The site posed a problem of mixed chemistry. Acidic side chains crowded its loops and helices, yet nonpolar and aromatic residues lay among them, along with a few basic ones. A binder had to cover the greasy patches without stranding charges or backbone groups away from water. The target was an archaeal PRC-barrel domain-containing protein, and the binder an antibody Fv. All structures and binding effects described here were computed, and none was measured.

Target sequence: MNTDEERYEELFGKLVVNNYGRAIGLLEKLYIDRQTGMIKFLGVRLNNDAPEEIVSMFSVDDEGMLLVPKEYVLSMRDFVIIRTPRPEE

Starting design: VH: EVQLVESGGGLVQPGRSLTLSCGASGFTFSFHPMHWVRQAPGKGLEWVSGIYGGGRPMGYADSVKGRFIISRDNAKNSLYLHMRSLTAEDTALYYCAKDGFDRKRRRSFIAYWGQGTLVTVSS VL: QSVLTQPPSVSAAPGQKVAISCSGSTSDFDKRPVSWYQQFPGTAPKLLLYDNSQRPSGIPDRFSGSKSGTSATLGITGLQTGDEAVYFCSTFEIFEEVRLFGGGTKLTVL

In silico complex, binder last:
């Protein structure tokens, strides 16, 4: 049986999209809380044209990876789907 | 053209609460993380807290955890700092600050500062 | 909380050079981008450099930055009396999502 970490690692290199169909980038990293052992962030390698409103929701690491908190993940089937705010009009 | 105008500072007694505001203009407010940074008289800079464009708070300085709450209202182009249980150690000039983002380098950094609003906590 | 360490003061004559160091207390400092800020008395800080060495528009090229190992350095050449200010380094602690400032370095131009 797969753990959450093993399921996410199976998705490395897979596309990350938001819940409105915008492609964000590729899942390339996991950040794990040393105290709890739980996944804290997904590291996403951003597309060059990633929207500013999505990039501004999160911080970036020293390699330029977008740090998406695990609680923003809605689905992890063929793609990683993340929750973002409803687009402005 | 970026303008950040802090308000809400003043003289307050220890143990009281205070809310600081920062009005922003000259940029798309919701696209940019914002920060509060304070400077006690004669001292260096202390980052208090930050908040992402969507309204998720970053962390807090250890000195203010559990007492201060950062928030924003993107419809009003406004940043807030809600301060409870104030002590003399909270006496400082409080700056509103805006992130810049270098898209090519994929780097975020504090880029613009307001002029600050003074909070004095004294009996 | 993590600490960024800077010398409290440096000085040099007009026309000379100075270097201001900034070192981090955590093991991952070598991977963290550093920004630098200039503050004159009675004014707000001003961005001088970001991403270790990048100058925003309007900052002259006599201000430079570098980072190697556990230390970042702000270099100022062709010192002018108008460069007297306090200089702060800053970085972002990724896991805790907090920003840190160094204690500041007062530059005196004699």
């Amino acid at each position: 049986m797969n753990t959450d970490e093993e399921r996410y690692e199976e998705l490395f290199g897979k596309l990350v999209v938001n819940n409105y169909g915008r492609a964000i980038g590729l899942l390339e990293k996991l950040y794990i809380d040393r105290q709890t052992g739980m996944i804290k962030f997904l590291g996403v390698r951003l597309n060059n044209d990633a929207p500013e409103e999505i990039v501004s929701m999160f911080s970036v690491d020293d390699e330029g990876m977008l740090l998406v908190p695990k609680e923003y993940v809605l689905s992890m089937r063929d793609f990683v789907i993340i929750r973002t705010p409803r687009p402005e009009e | 053209e970026v303008q950040l105008v802090e308000s809400g500072g003043g003289l307050v007694q220890p143990g009281r609460s205070l809310t600081l505001s920062c009005g922003a203009s000259g940029f798309t407010f919701s696209f940019h993380p914002m920060h509060w940074v304070r400077q006690a008289p004669g001292k260096g800079l202390e980052w208090v807290s930050g908040i992402y464009g969507g309204g998720r708070p970053m962390g807090y300085a250890d000195s203010v955890k559990g007492r201060f709450i950062i928030s924003r209202d993107n419809a009003k182009n406004s940043l807030y700092l809600h301060m409870r249980s104030l002590t003399a150690e909270d006496t400082a000039l409080y700056y509103c600050a805006k992130d810049g983002f270098d898209r090519k380098r994929r780097r975020s950094f504090i880029a613009y500062w307001g002029q600050g609003t003074l909070v004095t906590v004294s009996s | 909380q993590s600490v960024l360490t800077q010398p409290p003061s440096v000085s040099a004559a007009p026309g000379q050079k100075v270097a201001i160091s900034c070192s981090g207390s955590t093991s991952d400092f070598d991977k963290r981008p550093v920004s630098w800020y200039q503050q004159f008395p009675g004014t707000a800080p001003k961005l001088l450099l970001y991403d270790n060495s990048q100058r925003p528009s309007g900052i002259p090229d006599r201000f430079s930055g570098s980072k190697s190992g556990t230390s970042a350095t702000l270099g100022i050449t062709g010192l002018q009396t108008g460069d007297e200010a306090v200089y702060f380094c800053s970085t972002f602690e990724i896991f805790e999502e907090v920003r840190l400032f160094g204690g500041g370095t007062k530059l005196t131009v004699l």

The prefixes H: and L: mark the binder's heavy and light chains, and target residues carry no prefix. Numbering is sequential along each chain and follows no antibody scheme.

In the starting model, CDR-H1 lay against E52 and E53, and CDR-H2 covered S56 to S59 and reached P69 and Y72. Arginines in CDR-H3 hydrogen-bonded to the backbone of target loops. CDR-L1 met D62, while CDR-L3 spread across the strands bearing I32, K40, F41 and L67. Each trial started from the best design so far and was compared with it.

## Trial 1

With H:F101N and L:K31Y, predicted binding was reduced. H:F101 in CDR-H3 had rested on V55, and L:K31 in CDR-L1 on D62. The variant could not be placed reliably, so its contacts were unknown. It gave up both a nonpolar ring and a positive charge near an acidic loop, and either loss may have mattered. It was dropped.

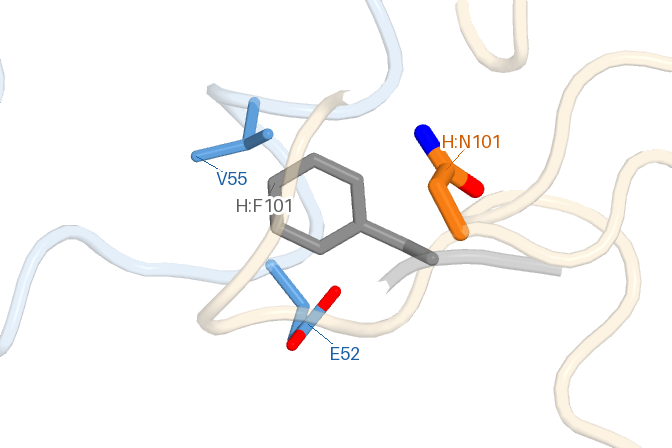
H:F101N near E52 and V55, with the variant laid onto the earlier design's pose; in close-ups the old side chain is gray, the new one orange and target residues blue. Dashes in these pictures mark polar contacts in a single prediction; the text goes by what most predictions agree on, which may be fewer bonds.

## Trial 2

H:R106A and L:K31G left predicted binding essentially unchanged. H:R106 in CDR-H3 had hydrogen-bonded to the L46 backbone and touched L46 and G64, but it also sat near the like charge of R45. Alanine retained only G64, and glycine at L:31 scarcely reached D62. Relief of the repulsion, with a new hydrogen bond from H:Y52 to S59, may have offset these losses. The starting design stayed.

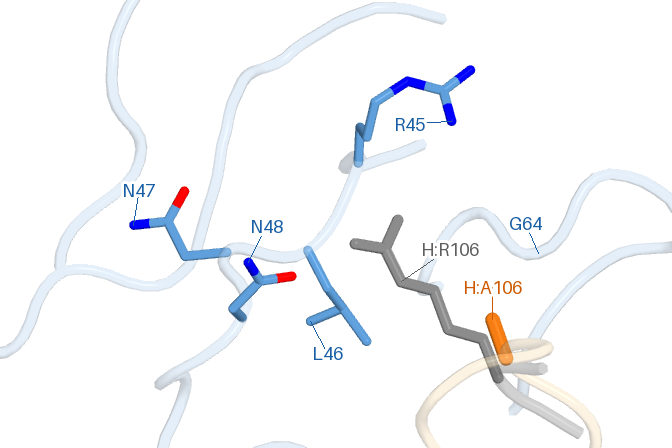
H:R106A with R45, L46, N47, N48 and G64.

## Trial 3

The predicted effect of H:S30H and H:R56W was negative. H:S30 in CDR-H1 had formed a hydrogen bond with E88, and H:R56 in CDR-H2 had lain along P69 and Y72. Both replacements introduced rigid rings that may have fitted poorly, but no dependable pose emerged to show this. Neither was kept.

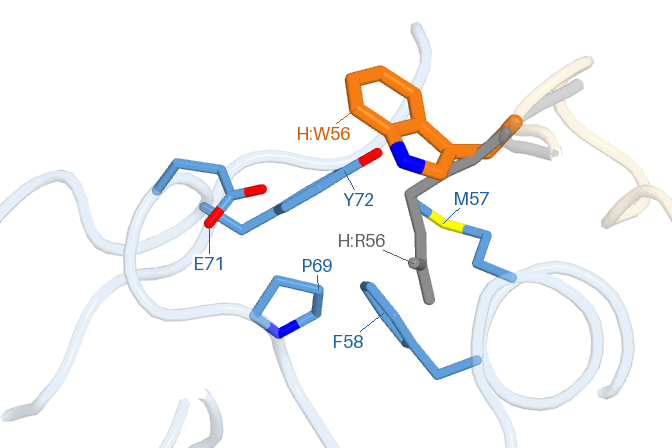
H:R56W with M57, F58, P69, E71 and Y72, the variant laid onto the earlier design's pose.

## Trial 4

H:Y52P alone made the design much less likely to bind, by the model. This CDR-H2 tyrosine had covered M57, F58 and S59, and without it the binder's position was uncertain. Proline removed a broad aromatic surface and also constrained the backbone, either of which could have disrupted the fit. Tyrosine was retained.

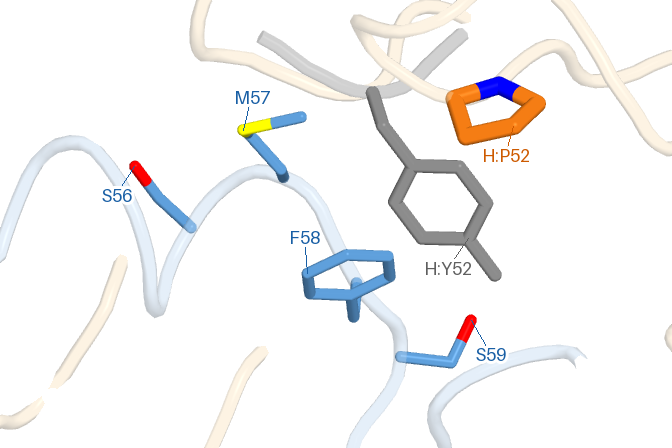
H:Y52P with S56, M57, F58 and S59.

## Trial 5

Predicted binding was reduced by H:F31Y and L:F95I. H:F31 in CDR-H1 had leaned on E52 and E53. L:F95 in CDR-L3 had contacted I32, D33 and K40, with a hydrogen bond from its backbone to K40. The variant had no trustworthy pose, so the cost could not be assigned to the added hydroxyl or to the shorter, branched isoleucine. Both were discarded.

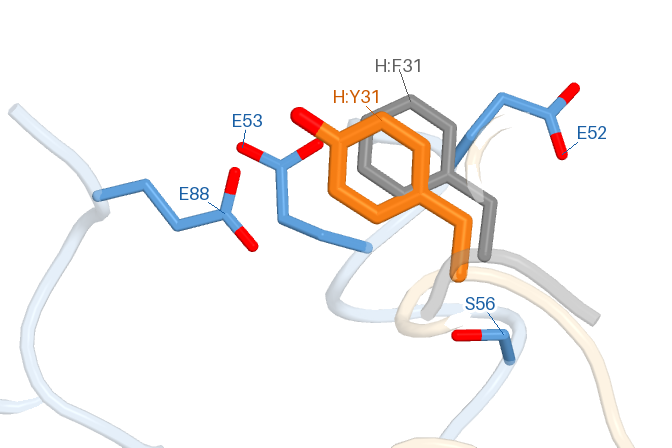
H:F31Y with E52, E53, S56 and E88, the variant laid onto the earlier design's pose.

## Trial 6

H:F101D and L:I94T had a roughly neutral predicted effect. Aspartate lost the phenylalanine's contact with V55 and found no stable partner. In CDR-L3, L:I94 had sat against D61 and L67, whereas threonine only grazed F41, V60 and L67.

The binder shifted, losing the H:F31 contact with E53 and the hydrogen bonds from H:R103 and H:R106 to the A50 and L46 backbones. In exchange, H:R56 bonded to the M57 backbone and H:R106 met V60. The pair was not adopted, but it suggested that the ring at H:101 was dispensable.

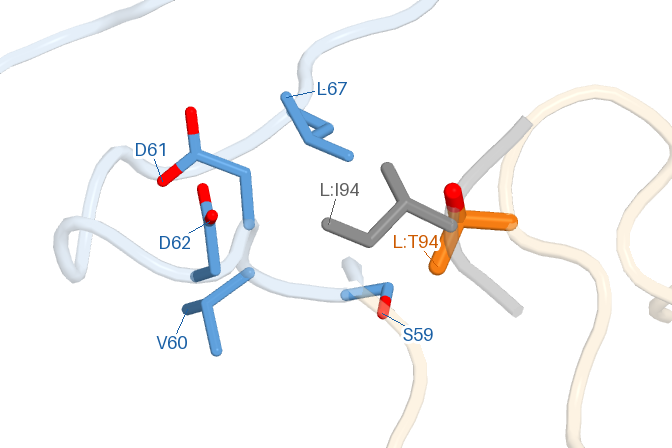
L:I94T with S59, V60, D61, D62 and L67.

## Trial 7

The variant carrying H:Y52N and L:I94L was less likely to bind, by the model, and was set aside. Its placement was too uncertain to read contacts from. Leucine preserved the nonpolar character of the residue beside D61 and L67, whereas asparagine removed the ring over M57 to S59. In view of trial 4, losing tyrosine was the likelier cause.

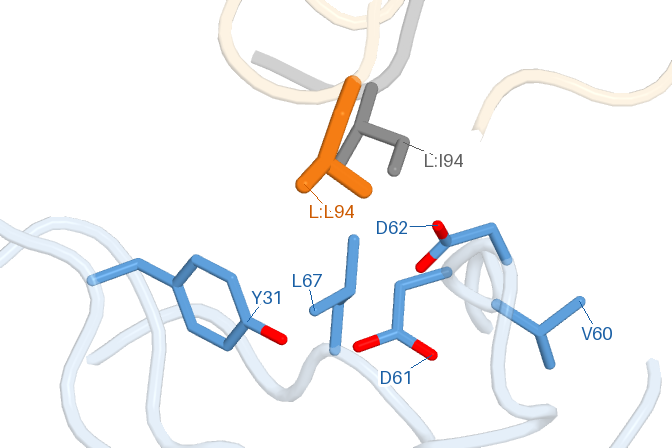
L:I94L with Y31, V60, D61, D62 and L67.

## Trial 8

L:F92D and L:I94Q together reduced predicted binding. These CDR-L3 positions had supplied nonpolar contacts, L:F92 with S59 and L:I94 with D61 and L67. Both became polar, and the aspartate brought negative charge toward an already acidic loop. That was a plausible penalty, though no reliable pose supported it. The starting design remained the best design so far.

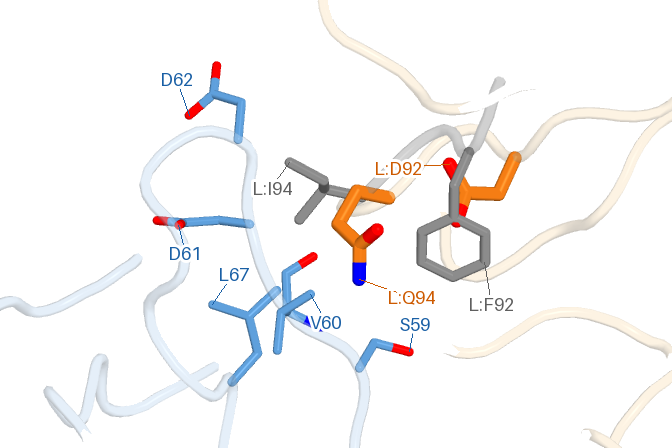
L:I94Q and L:F92D with S59, V60, D61, D62 and L67.

## Trial 9

With H:F31H and L:P33Q, predicted binding was improved. Histidine kept the phenylalanine's contacts with E52 and E53, and its smaller, polar ring may have suited these glutamates better. Glutamine in CDR-L1 only brushed D62, against which proline had rested. Elsewhere, H:R56 gained a hydrogen bond to the M57 backbone. The individual contributions were not resolved, and both replacements were carried forward.

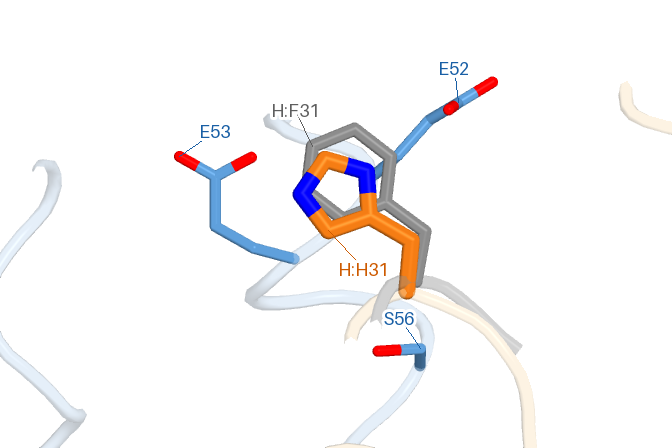
H:F31H with E52, E53 and S56.

## Trial 10

The predicted effect of H:G53V and L:I94R was strongly negative. H:G53 in CDR-H2 had made a backbone-to-backbone hydrogen bond with S56, a close approach that a branched side chain could obstruct. Arginine at L:94 might have complemented D61, but it also put a charge beside L67. With no credible pose, neither explanation could be checked, and the pair was rejected.

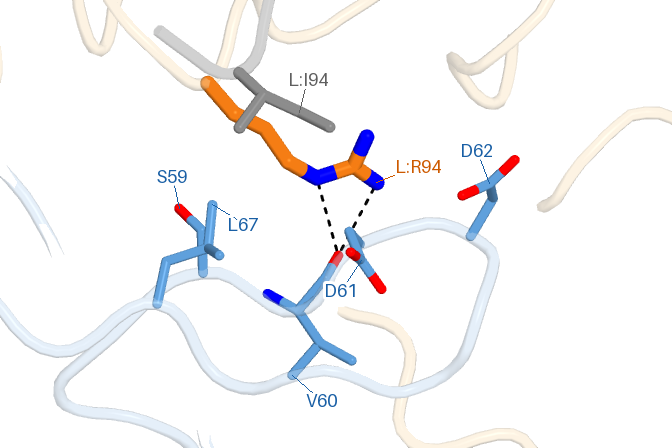
L:I94R with S59, V60, D61, D62 and L67.

## Trial 11

H:P33S and L:F95P reduced predicted binding. In CDR-H1, serine skimmed S56 much as proline had. Proline at L:95 kept the backbone hydrogen bond to K40 and touched K40 and F41, but gave up Y31, I32 and D33.

H:Y52 gained a hydrogen bond to S59 and L:I94 reached Y31, while H:R56 and H:R107 lost their bonds to the M57 and D61 backbones. The shorter reach at L:95 may have contributed to the decline. Neither replacement was retained.

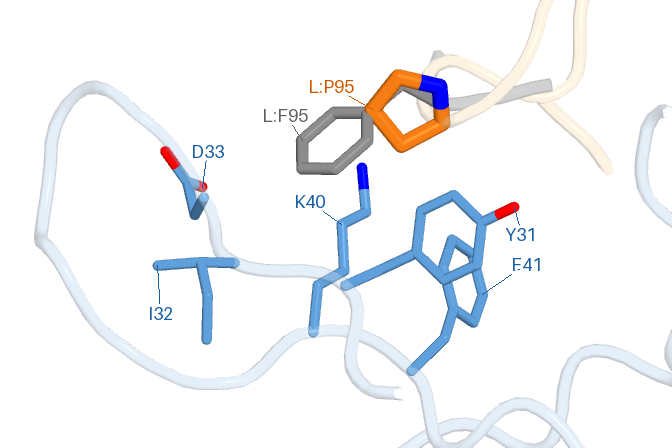
L:F95P with Y31, I32, D33, K40 and F41.

## Trial 12

L:F95M alone made the design more likely to bind, by the model. Methionine preserved the contacts with Y31 and K40 and the backbone hydrogen bond to K40, while exchanging I32 and D33 for F41. A long, flexible, nonpolar chain probably fitted against the two aromatic residues better than a rigid ring or the shorter isoleucine and proline. This became the best design so far.

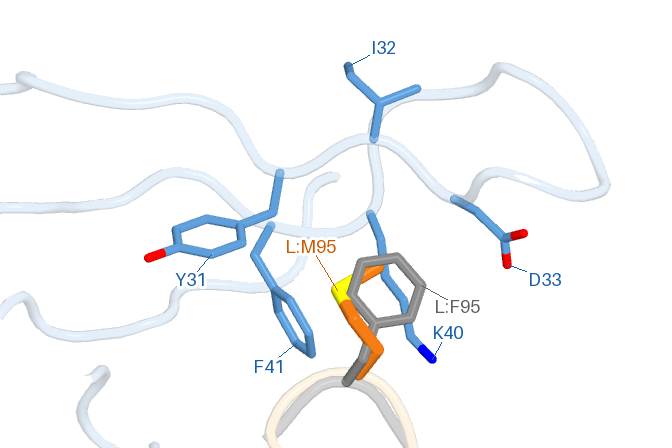
L:F95M with Y31, I32, D33, K40 and F41.

## Trial 13

Predicted binding was greatly reduced by H:H31Y and L:M95E, and both were discarded. The complex could not be modelled with confidence. Glutamate might have paired with K40, but it placed a charge where methionine had met Y31 and F41, close to D33. Tyrosine at H:31, beside E52 and E53, had now appeared in two unfavorable pairs, though never alone.

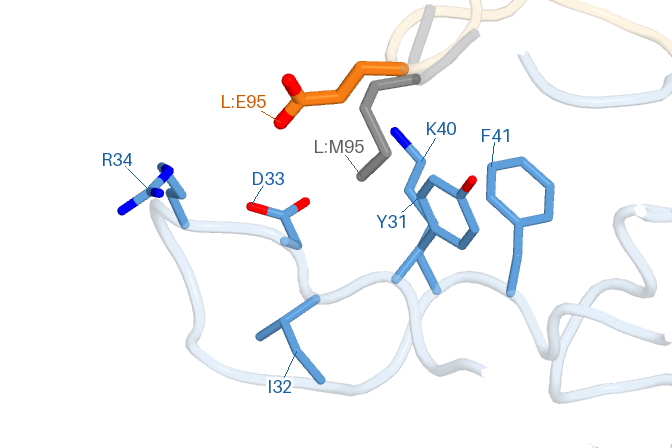
L:M95E with Y31, I32, D33, R34, K40 and F41.

## Trial 14

The single replacement H:R106Y had a negative predicted effect. Arginine had hydrogen-bonded to N48 and the L46 backbone, whereas tyrosine lay against V60 and G64 and made neither bond. H:G54 gained hydrogen bonding to S56 and H:R103 a salt bridge with E52, but H:H31, H:P33 and H:F101 lost contact with E53, S56 and V55, respectively.

Because alanine had been tolerated in trial 2, the lost bonds were probably not the whole cause. The bulky ring may have displaced neighboring loops. Arginine was kept.

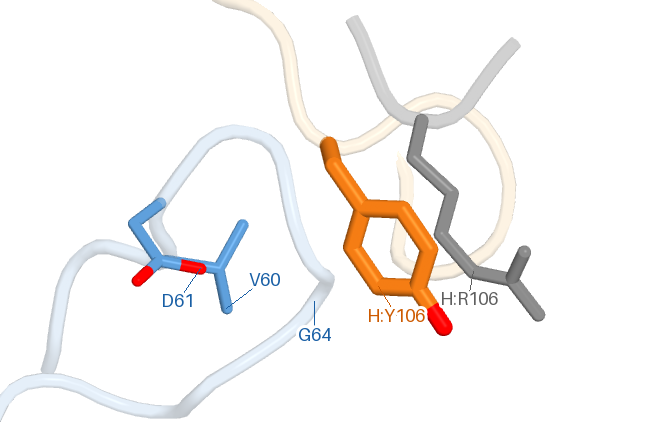
H:R106Y with V60, D61 and G64, the old binder laid onto the new pose.

## Trial 15

L:E97V left the design far less likely to bind, by the model. Valine in CDR-L3 still touched F41, as glutamate had, but contacts were lost between L:M95 and F41, L:K31 and D62, and H:R56 and P69. These changes did not readily explain so large a drop. The carboxylate may have complemented nearby K40 or helped hold the loop's shape, and it was retained.

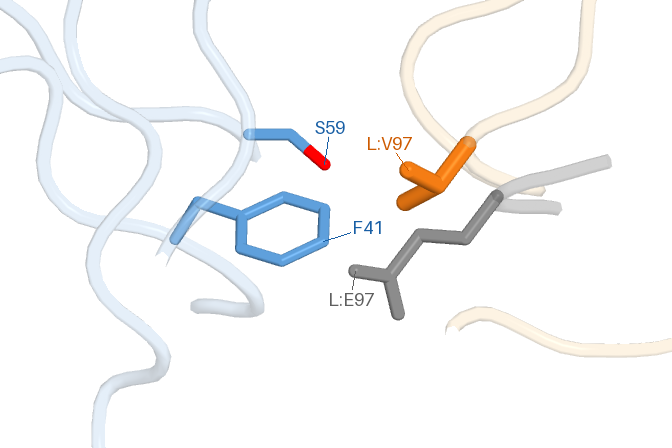
L:E97V with F41 and S59.

## Trial 16

With H:P33V and L:I94Y, predicted binding was greatly improved. Proline at H:33 had simply rested against S56. Valine, which has the backbone NH that proline lacks, formed a backbone-to-backbone hydrogen bond with S56 and contacted M57 and F58. Serine had made no such bond in trial 11, so the nonpolar side chain may also have mattered. Tyrosine at L:94 kept D61 and L67 and extended to Y31.

The heavy chain's contacts rearranged. H:H31 gained contact and a backbone-to-backbone hydrogen bond with M57, and H:S30 met P85. H:Y52 left M57 and S59, and H:G53 lost its bond to S56. Both replacements were carried forward, with the credit undivided.

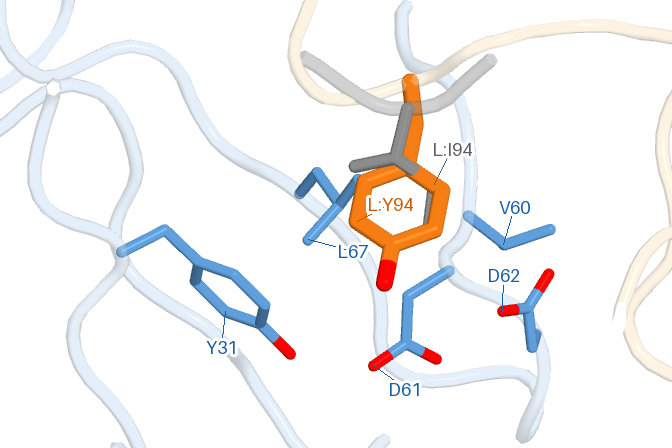
L:I94Y with Y31, V60, D61, D62 and L67.

## Trial 17

H:R106L and L:K31H had a strongly negative predicted effect. Leucine abandoned the L46 backbone hydrogen bond and the G64 contact for V60, while histidine at L:31 stayed against D62. In CDR-H1, H:H31 lost contact with M57 and P85, and H:H32 with S56. As in trial 14, a sizeable uncharged residue at H:106 met V60 while CDR-H1 loosened, although the weaker charge at L:31 may also have counted. The pair was dropped.

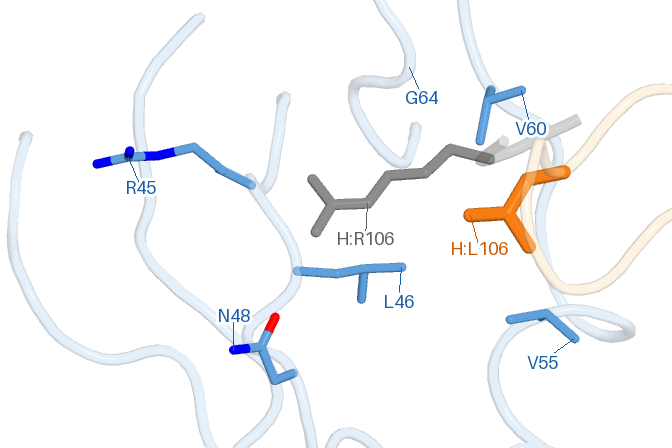
H:R106L with R45, L46, N48, V55, V60 and G64.

## Trial 18

Predicted binding was about unchanged by H:S108P. This CDR-H3 serine had lain at the fringe of S59 and V60, and proline settled more closely against S59. The H:H31 backbone gained a hydrogen bond to S56, and H:F101 traded V60 for E52 and S56. However, H:V33 lost its backbone bond to S56, and H:H32 its contact there. Gains and losses appeared to cancel, and serine stayed.

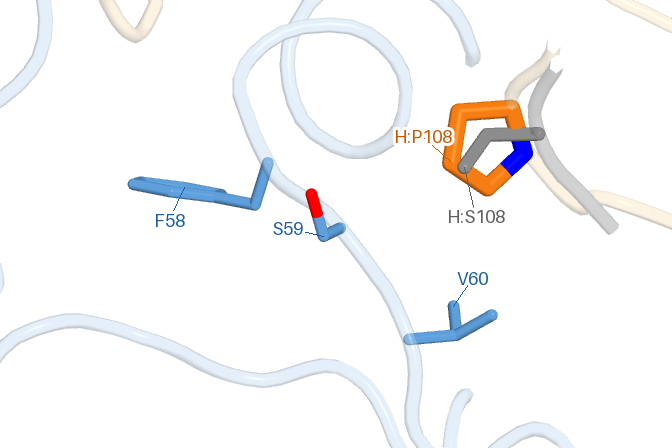
H:S108P with F58, S59 and V60.

## The resulting design and the target's preferences

The best design overall came from trial 16 and carried H:F31H, H:P33V, L:P33Q, L:I94Y and L:F95M. It was much more likely to bind than the starting design, by the model, and its interface was predicted with confidence.

Final design: VH: EVQLVESGGGLVQPGRSLTLSCGASGFTFSHHVMHWVRQAPGKGLEWVSGIYGGGRPMGYADSVKGRFIISRDNAKNSLYLHMRSLTAEDTALYYCAKDGFDRKRRRSFIAYWGQGTLVTVSS VL: QSVLTQPPSVSAAPGQKVAISCSGSTSDFDKRQVSWYQQFPGTAPKLLLYDNSQRPSGIPDRFSGSKSGTSATLGITGLQTGDEAVYFCSTFEYMEEVRLFGGGTKLTVL

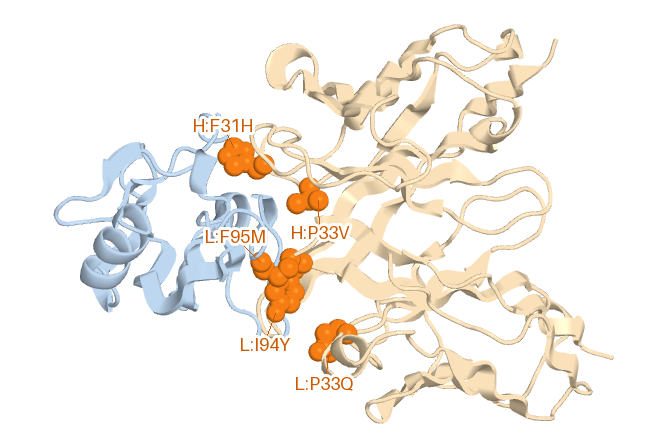
The whole final complex, with the target pale blue, the binder pale orange and the side chains that differ from the start as orange spheres.

The predictions favored a heavy chain lying close along S56 to F58, with backbone hydrogen bonds from H:H31, H:V33 and H:G53. The preferred set was a small polar ring at H:31, a compact nonpolar residue at H:33, glycine at H:53 and tyrosine at H:52, against F58 and P69. Of these, only H:52 was tested alone.

On the strands bearing Y31, F41 and L67, the predictions favored tyrosine at L:94, flexible methionine at L:95 and glutamate at L:97, which formed a salt bridge with K40 in the final model. Around these patches, H:R56 paired with E71 and L:R32 with D62, while H:R103, H:R106 and H:R107 hydrogen-bonded to loop backbone. H:101 and H:108 each tolerated a replacement, and H:106 tolerated alanine in one pair.

The clearest changes to avoid were proline at H:52, valine at L:97 and tyrosine at H:106. Paired trials also argued, less directly, against leucine at H:106, tyrosine at H:31, valine at H:53, and new charges at L:92, L:94 or L:95. Overall, the predictions favored close backbone pairing and fitted nonpolar contacts, bordered by complementary charges.